The target is a bacterial protein containing an Activator of Hsp90 ATPase homologue 1/2-like C-terminal domain, and the sequence here may cover just one domain. The site is a patch of loops, strand and helix, where aromatic side chains lie among acidic groups and exposed backbone.

Target sequence: MTIEFTVSDIIPASPQEIYDTWLDSHGHSRMTGSPAHATANVGDSFDAWEGHITGKNLELEPGKRIVQSWRAADYTESDGHSQIEVALEPAEGGTKITLTHRNVPDNQTGHQAGWLSHYFEPMKHYFGESK

Starting design, a helical minibinder of 82 residues: QAFVELFANASPDREDIRRFIKRLEWILTLKFGDEISPEEFRRMFEQYEERFKEAKSPEEFRAIAREIYRAAEEHVEEQRRQ

In silico complex, binder last:
Amino acid sequence: MTIEFTVSDIIPASPQEIYDTWLDSHGHSRMTGSPAHATANVGDSFDAWEGHITGKNLELEPGKRIVQSWRAADYTESDGHSQIEVALEPAEGGTKITLTHRNVPDNQTGHQAGWLSHYFEPMKHYFGESK
Amino acid sequence: QAFVELFANASPDREDIRRFIKRLEWILTLKFGDEISPEEFRRMFEQYEERFKEAKSPEEFRAIAREIYRAAEEHVEEQRRQ
Repeated sequence: MTIEFTVSDIIPASPQEIYDTWLDSHGHSRMTGSPAHATANVGDSFDAWEGHITGKNLELEPGKRIVQSWRAADYTESDGHSQIEVALEPAEGGTKITLTHRNVPDNQTGHQAGWLSHYFEPMKHYFGESK
Repeated sequence: QAFVELFANASPDREDIRRFIKRLEWILTLKFGDEISPEEFRRMFEQYEERFKEAKSPEEFRAIAREIYRAAEEHVEEQRRQ
């Protein structure tokens, strides 16, 4: 059995700025405060949180959409990979970011909280700090 | 089990300590975040910050991480009994 959920928030930056930061090693590392390696190329691997998270870029629409396979290091061998879809739409105050996480192992019940506390909140500070 | 292996390359350097704690917060939140609130996590980590600063070896860092993981598990078990 797997978990699927969606979370969203408003980030004070343009869709393209968020897209570029997410898929840039330096940018991703700075916005989360933890080392990451990323590219903006379909098929390339990425990692985040000093290798705790790994995956691949599956589908990319510049400034609009990012689809990545996604695996935490404590997933079991039989769990395989989950998938995230990040949608970016212009909105009042910046960008509405909508993240859907699919195929999450059913014993990984904290992922939703993790996206809120360790991605959306830091991103609001990171992008808000830049004026 | 595999949790401790996630910190096998931990370093005691000051900058590495801050990254280690942040990564530990991430990992524990991913695992327990719907059962342990952000405020509860903050209080847990505060109890261990001085111990992290005093740790001198990778083994000491891993031991502290193991203790926090067990504390989180016990917190969740206690909530389920209530």

The binder lays its second helix across target W49, H52, I53 and H118, with the target's E50 and T109 in nearby loops. Nothing here is measured: the structures and all effects on binding are a model's predictions. Each trial makes its changes on the running best and is compared with it.

Trial 1 makes L30S in the second helix. The leucine packs against target W70 and H111, and its backbone hydrogen-bonds with G110 and H111. The variant is far inferior by the score. Serine keeps the G110 bond and some contact with H111, but loses W70 and the H111 bonds. It is probably too small and polar to replace leucine here.

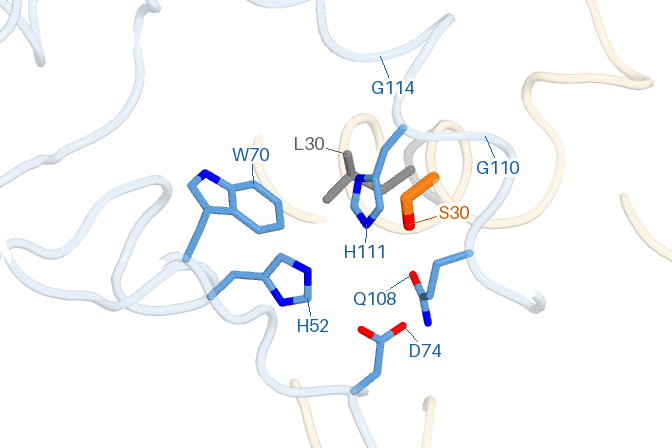
L30S near target W70, G110 and H111, with the old side chain gray, the new one orange and target residues blue. Each close-up shows one of several predicted models, with close polar atoms joined by dashes; the text counts only contacts that most of the models share.

Trial 2 tries I68L in the fourth helix, where the isoleucine has no steady contact with the target. This is predicted to diminish binding sharply. The binder can no longer be placed with confidence. Contacts do not explain why, though its internal packing may be disturbed.

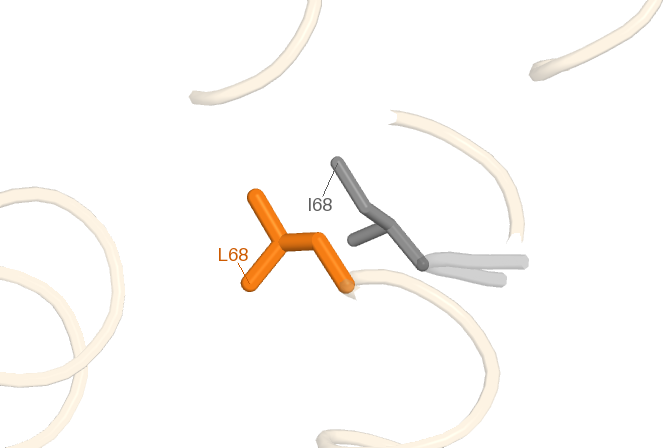
I68L, with no target residue close enough to draw.

Trial 3 combines F20R, W26I and K31Q in the second helix. Binder W26 nestles among target W49, I53, W70, G114, H118 and Y119, K31 grazes target D74 and N107 through G110, and F20 makes no lasting contact. The trio underperforms badly in silico, and no reliable pose emerges. Losing the large ring is a plausible cause, but the changes cannot be separated.

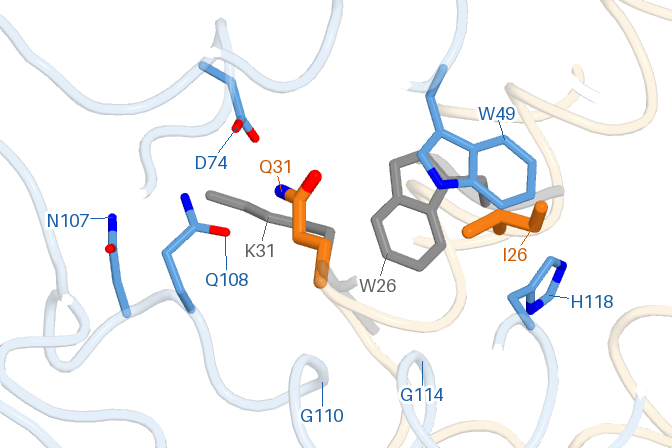
W26I and K31Q laid onto the earlier design's pose, near target W49, D74 and H118.

Trial 4 brings R19G and L30M in the second helix and D34P in the following loop. The old residues rest on target P35, the W70 and H111 pair, and T109, respectively. The set is computed to be strongly unfavorable, and its placement is uncertain. Glycine may loosen the helix, or proline may strain the loop.

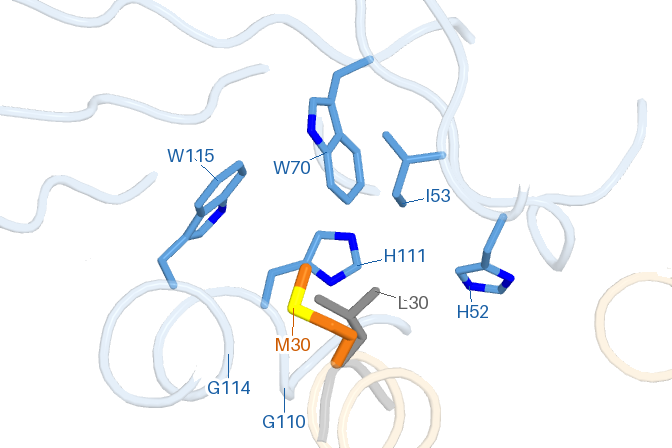
L30M beside target W70, H111 and W115.

In trial 5, R23K replaces a second-helix arginine that leans on target E50. The score is essentially unchanged, so the starting design stays. Lysine keeps that contact and adds a hydrogen bond to the E50 backbone, apparently an even trade between positive side chains.

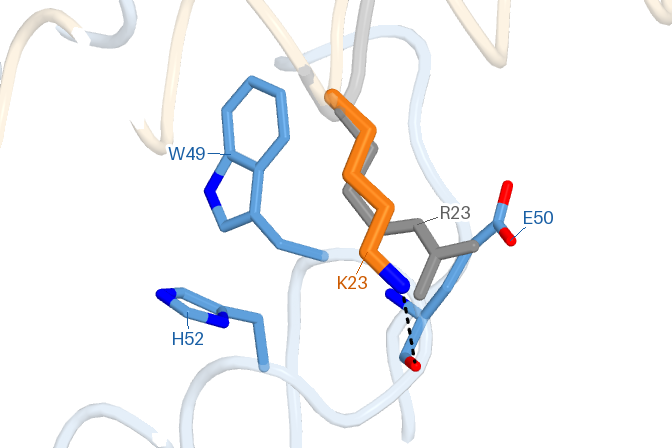
R23K near target W49, E50 and H52.

Trial 6 makes F32N late in the second helix, where phenylalanine only brushes target G110. Predicted binding diminishes greatly, with no dependable pose. Since the ring does so little at the interface, it may instead support the binder's fold.

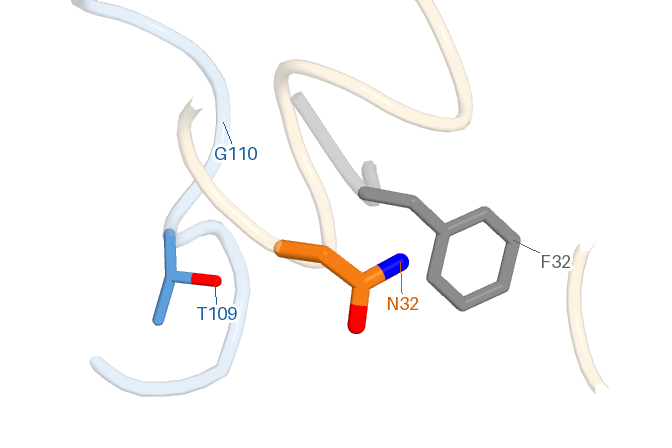
F32N laid onto the earlier design's pose, near target T109 and G110.

Trial 7 joins L6E, R23K and W26F. Binder L6, in the first helix, touches target H52 and A73, R23 meets target E50, and W26 fills the aromatic patch. The combination is superior by the score and becomes the running best. Binder E6 hydrogen-bonds to target H52, K23 bonds to the target's E50 backbone, and F26 sits against target W49, H52, I53 and H118. Binder R19 leaves target P35.

New polar bonds around a ring that still fits may explain the gain. R23K alone was neutral, which points to the other changes or to the three acting together.

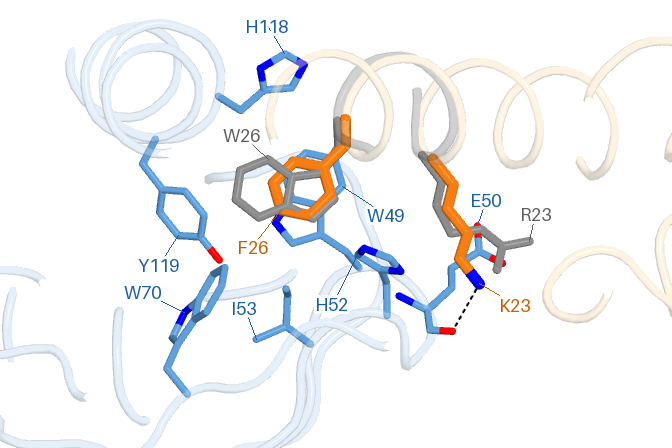
W26F and R23K among target W49, E50, H52, I53 and H118.

Trial 8 applies K23L, E25Q and D34I. Binder K23 holds the target's E50 backbone, E25 skims target H118, and D34 rests on target T109. The variant underperforms in silico. Leucine lies against target W49 and E50 without the hydrogen bond, glutamine remains marginal, and isoleucine lets go of T109. Binder E6 also loses target H52, so lost polar contacts are a likely cost.

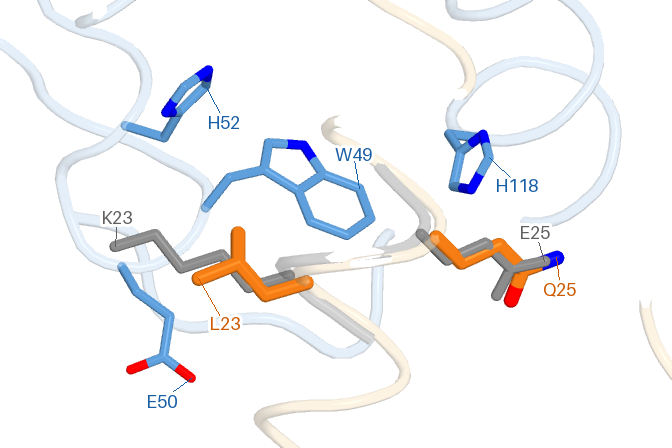
K23L and E25Q near target W49, E50, H52 and H118.

Trial 9 places A72M in the fourth helix, away from the interface. It is computed to be about neutral and is not kept. Methionine stays clear of the target too, and added contacts elsewhere, from binder E25 and D34, bring no evident benefit.

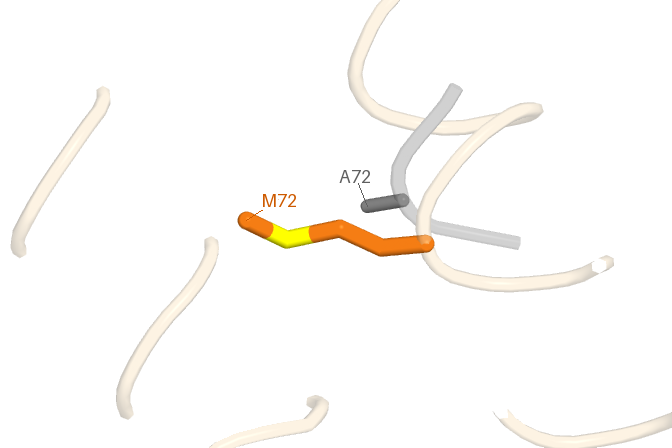
A72M, with no target residue within drawing range.

Trial 10 reverses a charge with R18E, at a second-helix position with no steady target partner. The variant performs about equally in silico and is set aside. Glutamate finds no partner either, suggesting that charge matters little here.

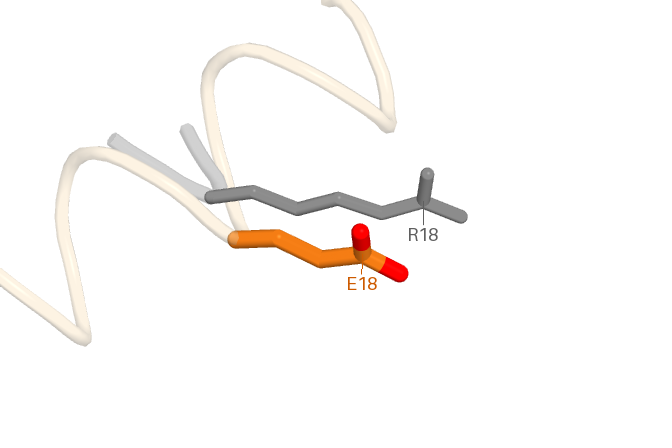
R18E, with no target residue near enough to show.

Trial 11 introduces E6I, L30E and E35I. Binder E6 bonds to target H52, L30 packs against target W70 and H111, and loop residue E35 lightly touches target T109. The result is inferior by the score. Neither isoleucine engages the target. The new E30 hydrogen-bonds to target H52 but sits near target D74, where repulsion between the acids may add to the loss of the E6 bond.

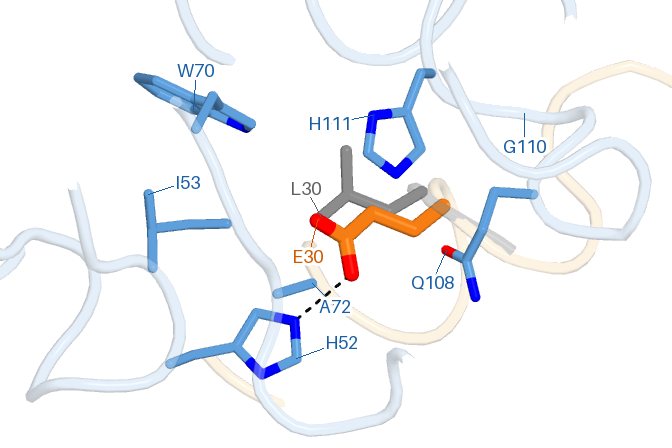
L30E near target H52, W70, G110 and H111.

Trial 12 groups A2S, R19P and E25F. Binder A2, in the first helix, grazes target A73, while R19 now leans on target E50 and E25 just reaches target H118. Together the changes are computed to be unfavorable. Serine brushes target D74 and phenylalanine settles against H118, but proline nearly loses E50 and may distort the second helix.

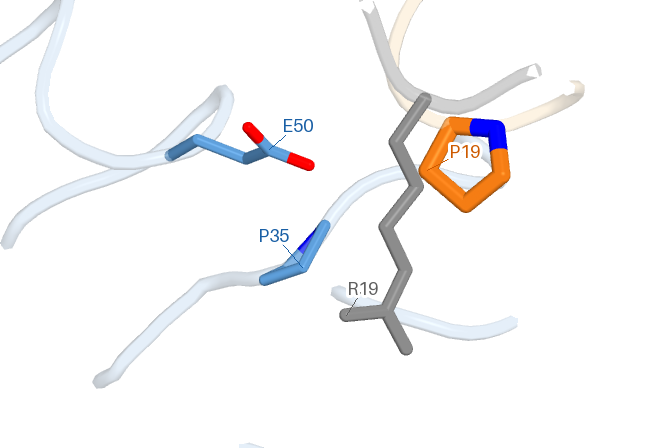
R19P near target P35 and E50.

Trial 13 makes K22R, where the second-helix lysine lies against target G33 and W49. The change is predicted to boost binding and is carried forward. Arginine keeps W49 and hydrogen-bonds to the backbone of target T32, while binder D34 gains a bond to target T109. Arginine's longer reach probably brings a donor to backbone that lysine misses.

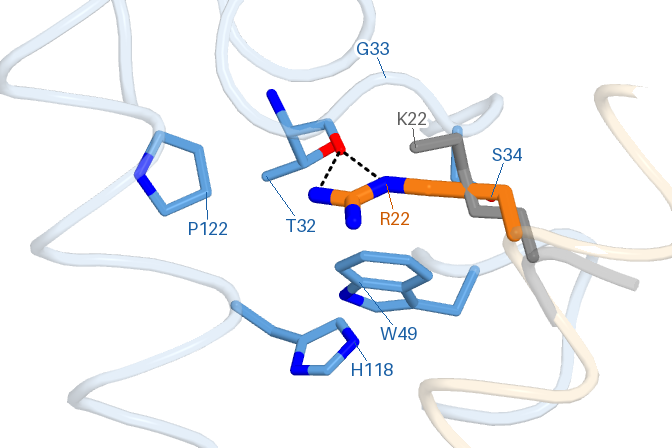
K22R beside target T32, G33 and W49.

Trial 14 tests E25S, I64V and V76I. Binder E25 hardly meets target H118, and the other two sit in the fourth helix, off the interface. This design underperforms the running best in silico. Serine gains a hydrogen bond to H118, and the others still make no steady contact. Poorer helix stability or core packing could outweigh the new bond.

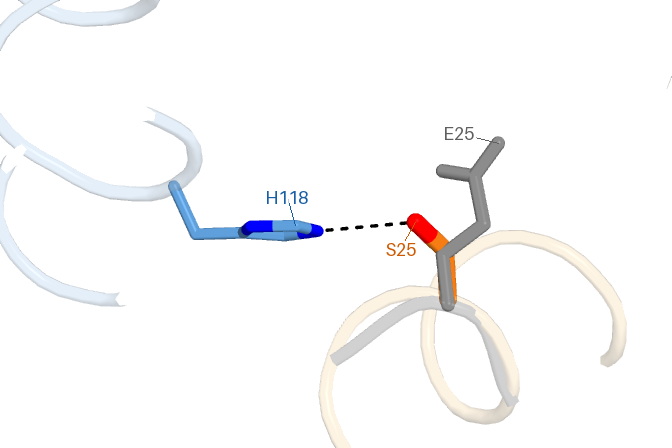
E25S next to target H118.

Trial 15 repeats I68L on the current running best, where the isoleucine still lies off the interface. It is inferior by the score. Leucine makes no steady contact either, and binder D34 loses its bond to target T109, hinting at an indirect effect through the fold.

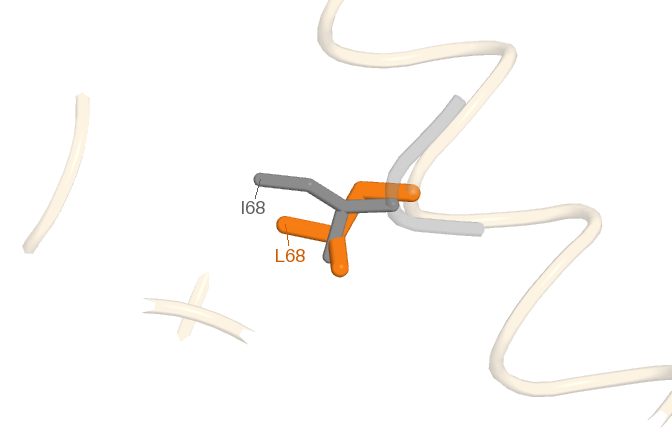
I68L, shown without target residues because none is close.

Trial 16 combines R22W, I27H and P38K. Binder R22 engages target T32 and W49, I27 packs against target H52, and P38, in the third helix, skims target S117. The set is predicted to diminish binding steeply. Tryptophan keeps both partners and adds target G33, H118 and P122, histidine stays on H52, and the new lysine finds no partner. Binder K23 trades its backbone bond for a salt bridge with target E50, and binder D34 loses its bond to target T109. Those hydrogen bonds may be worth more than the extra packing.

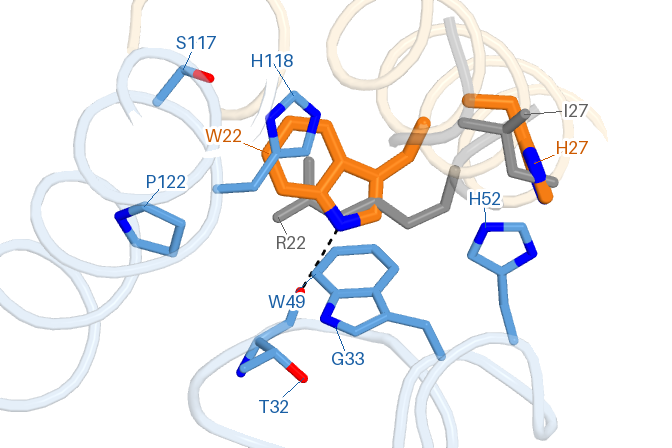
R22W and I27H near target T32, W49, H52, H118 and P122.

Trial 17 makes K23M, replacing the lysine bonded to the target's E50 backbone. It is computed to be highly unfavorable. Methionine touches target W49, E50 and H52 but cannot donate that bond, and binder E6 loses H52, as it did in the trial containing K23L. Lysine may therefore also help hold E6 in place.

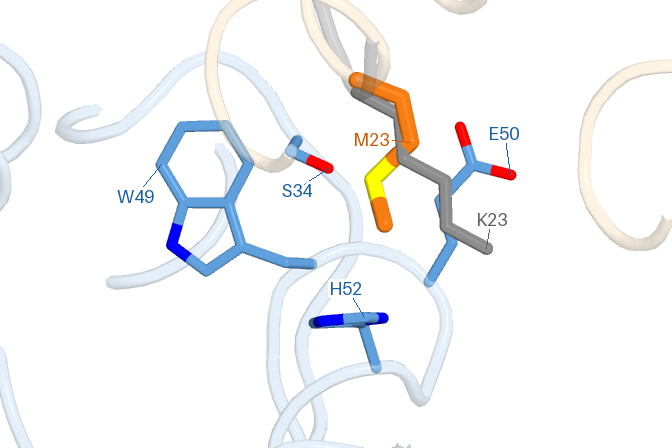
K23M among target W49, E50 and H52.

The overall best comes from trial 13. It carries L6E, K22R, R23K and W26F, has a confidently predicted interface, and is far superior to the start by the score.

Final sequence: QAFVEEFANASPDREDIRRFIRKLEFILTLKFGDEISPEEFRRMFEQYEERFKEAKSPEEFRAIAREIYRAAEEHVEEQRRQ

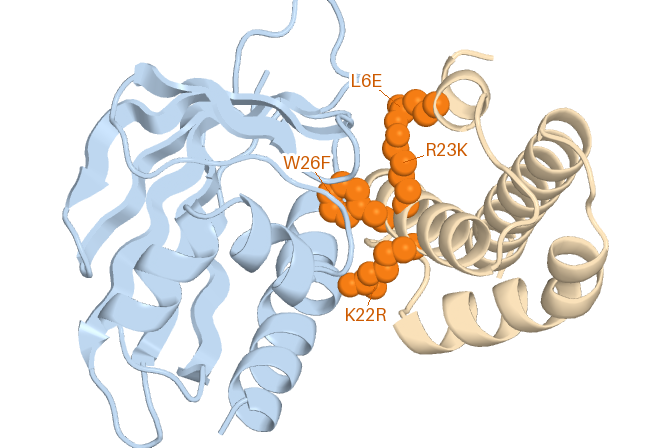
The whole final complex, with the target pale blue, the binder pale orange and side chains that differ from the start as orange spheres.

The predictions favor a helix with a hydrophobic center. That means an aromatic ring at binder position 26 against target W49, H52, I53 and H118, and leucine at 30 against target H111. Binder I27 and T29 add packing on target H52 and on A113 and H118, though neither was varied alone.

Around that center, they favor polar links: arginine at 22 to the target's T32 backbone, lysine at 23 to its E50 backbone, glutamate at 6 to its H52, and aspartate at 34 to its T109. Binder K31 also forms a salt bridge with target D74. Only K22R is shown to help by itself.

They disfavor serine at binder position 30 and hydrophobic replacements at 23. Less certainly, since these came with other changes, they disfavor an acid at 30 and glycine or proline at 19. Binder F32 and I68 are best left alone, because predicted binding depends on them despite little or no contact with the target.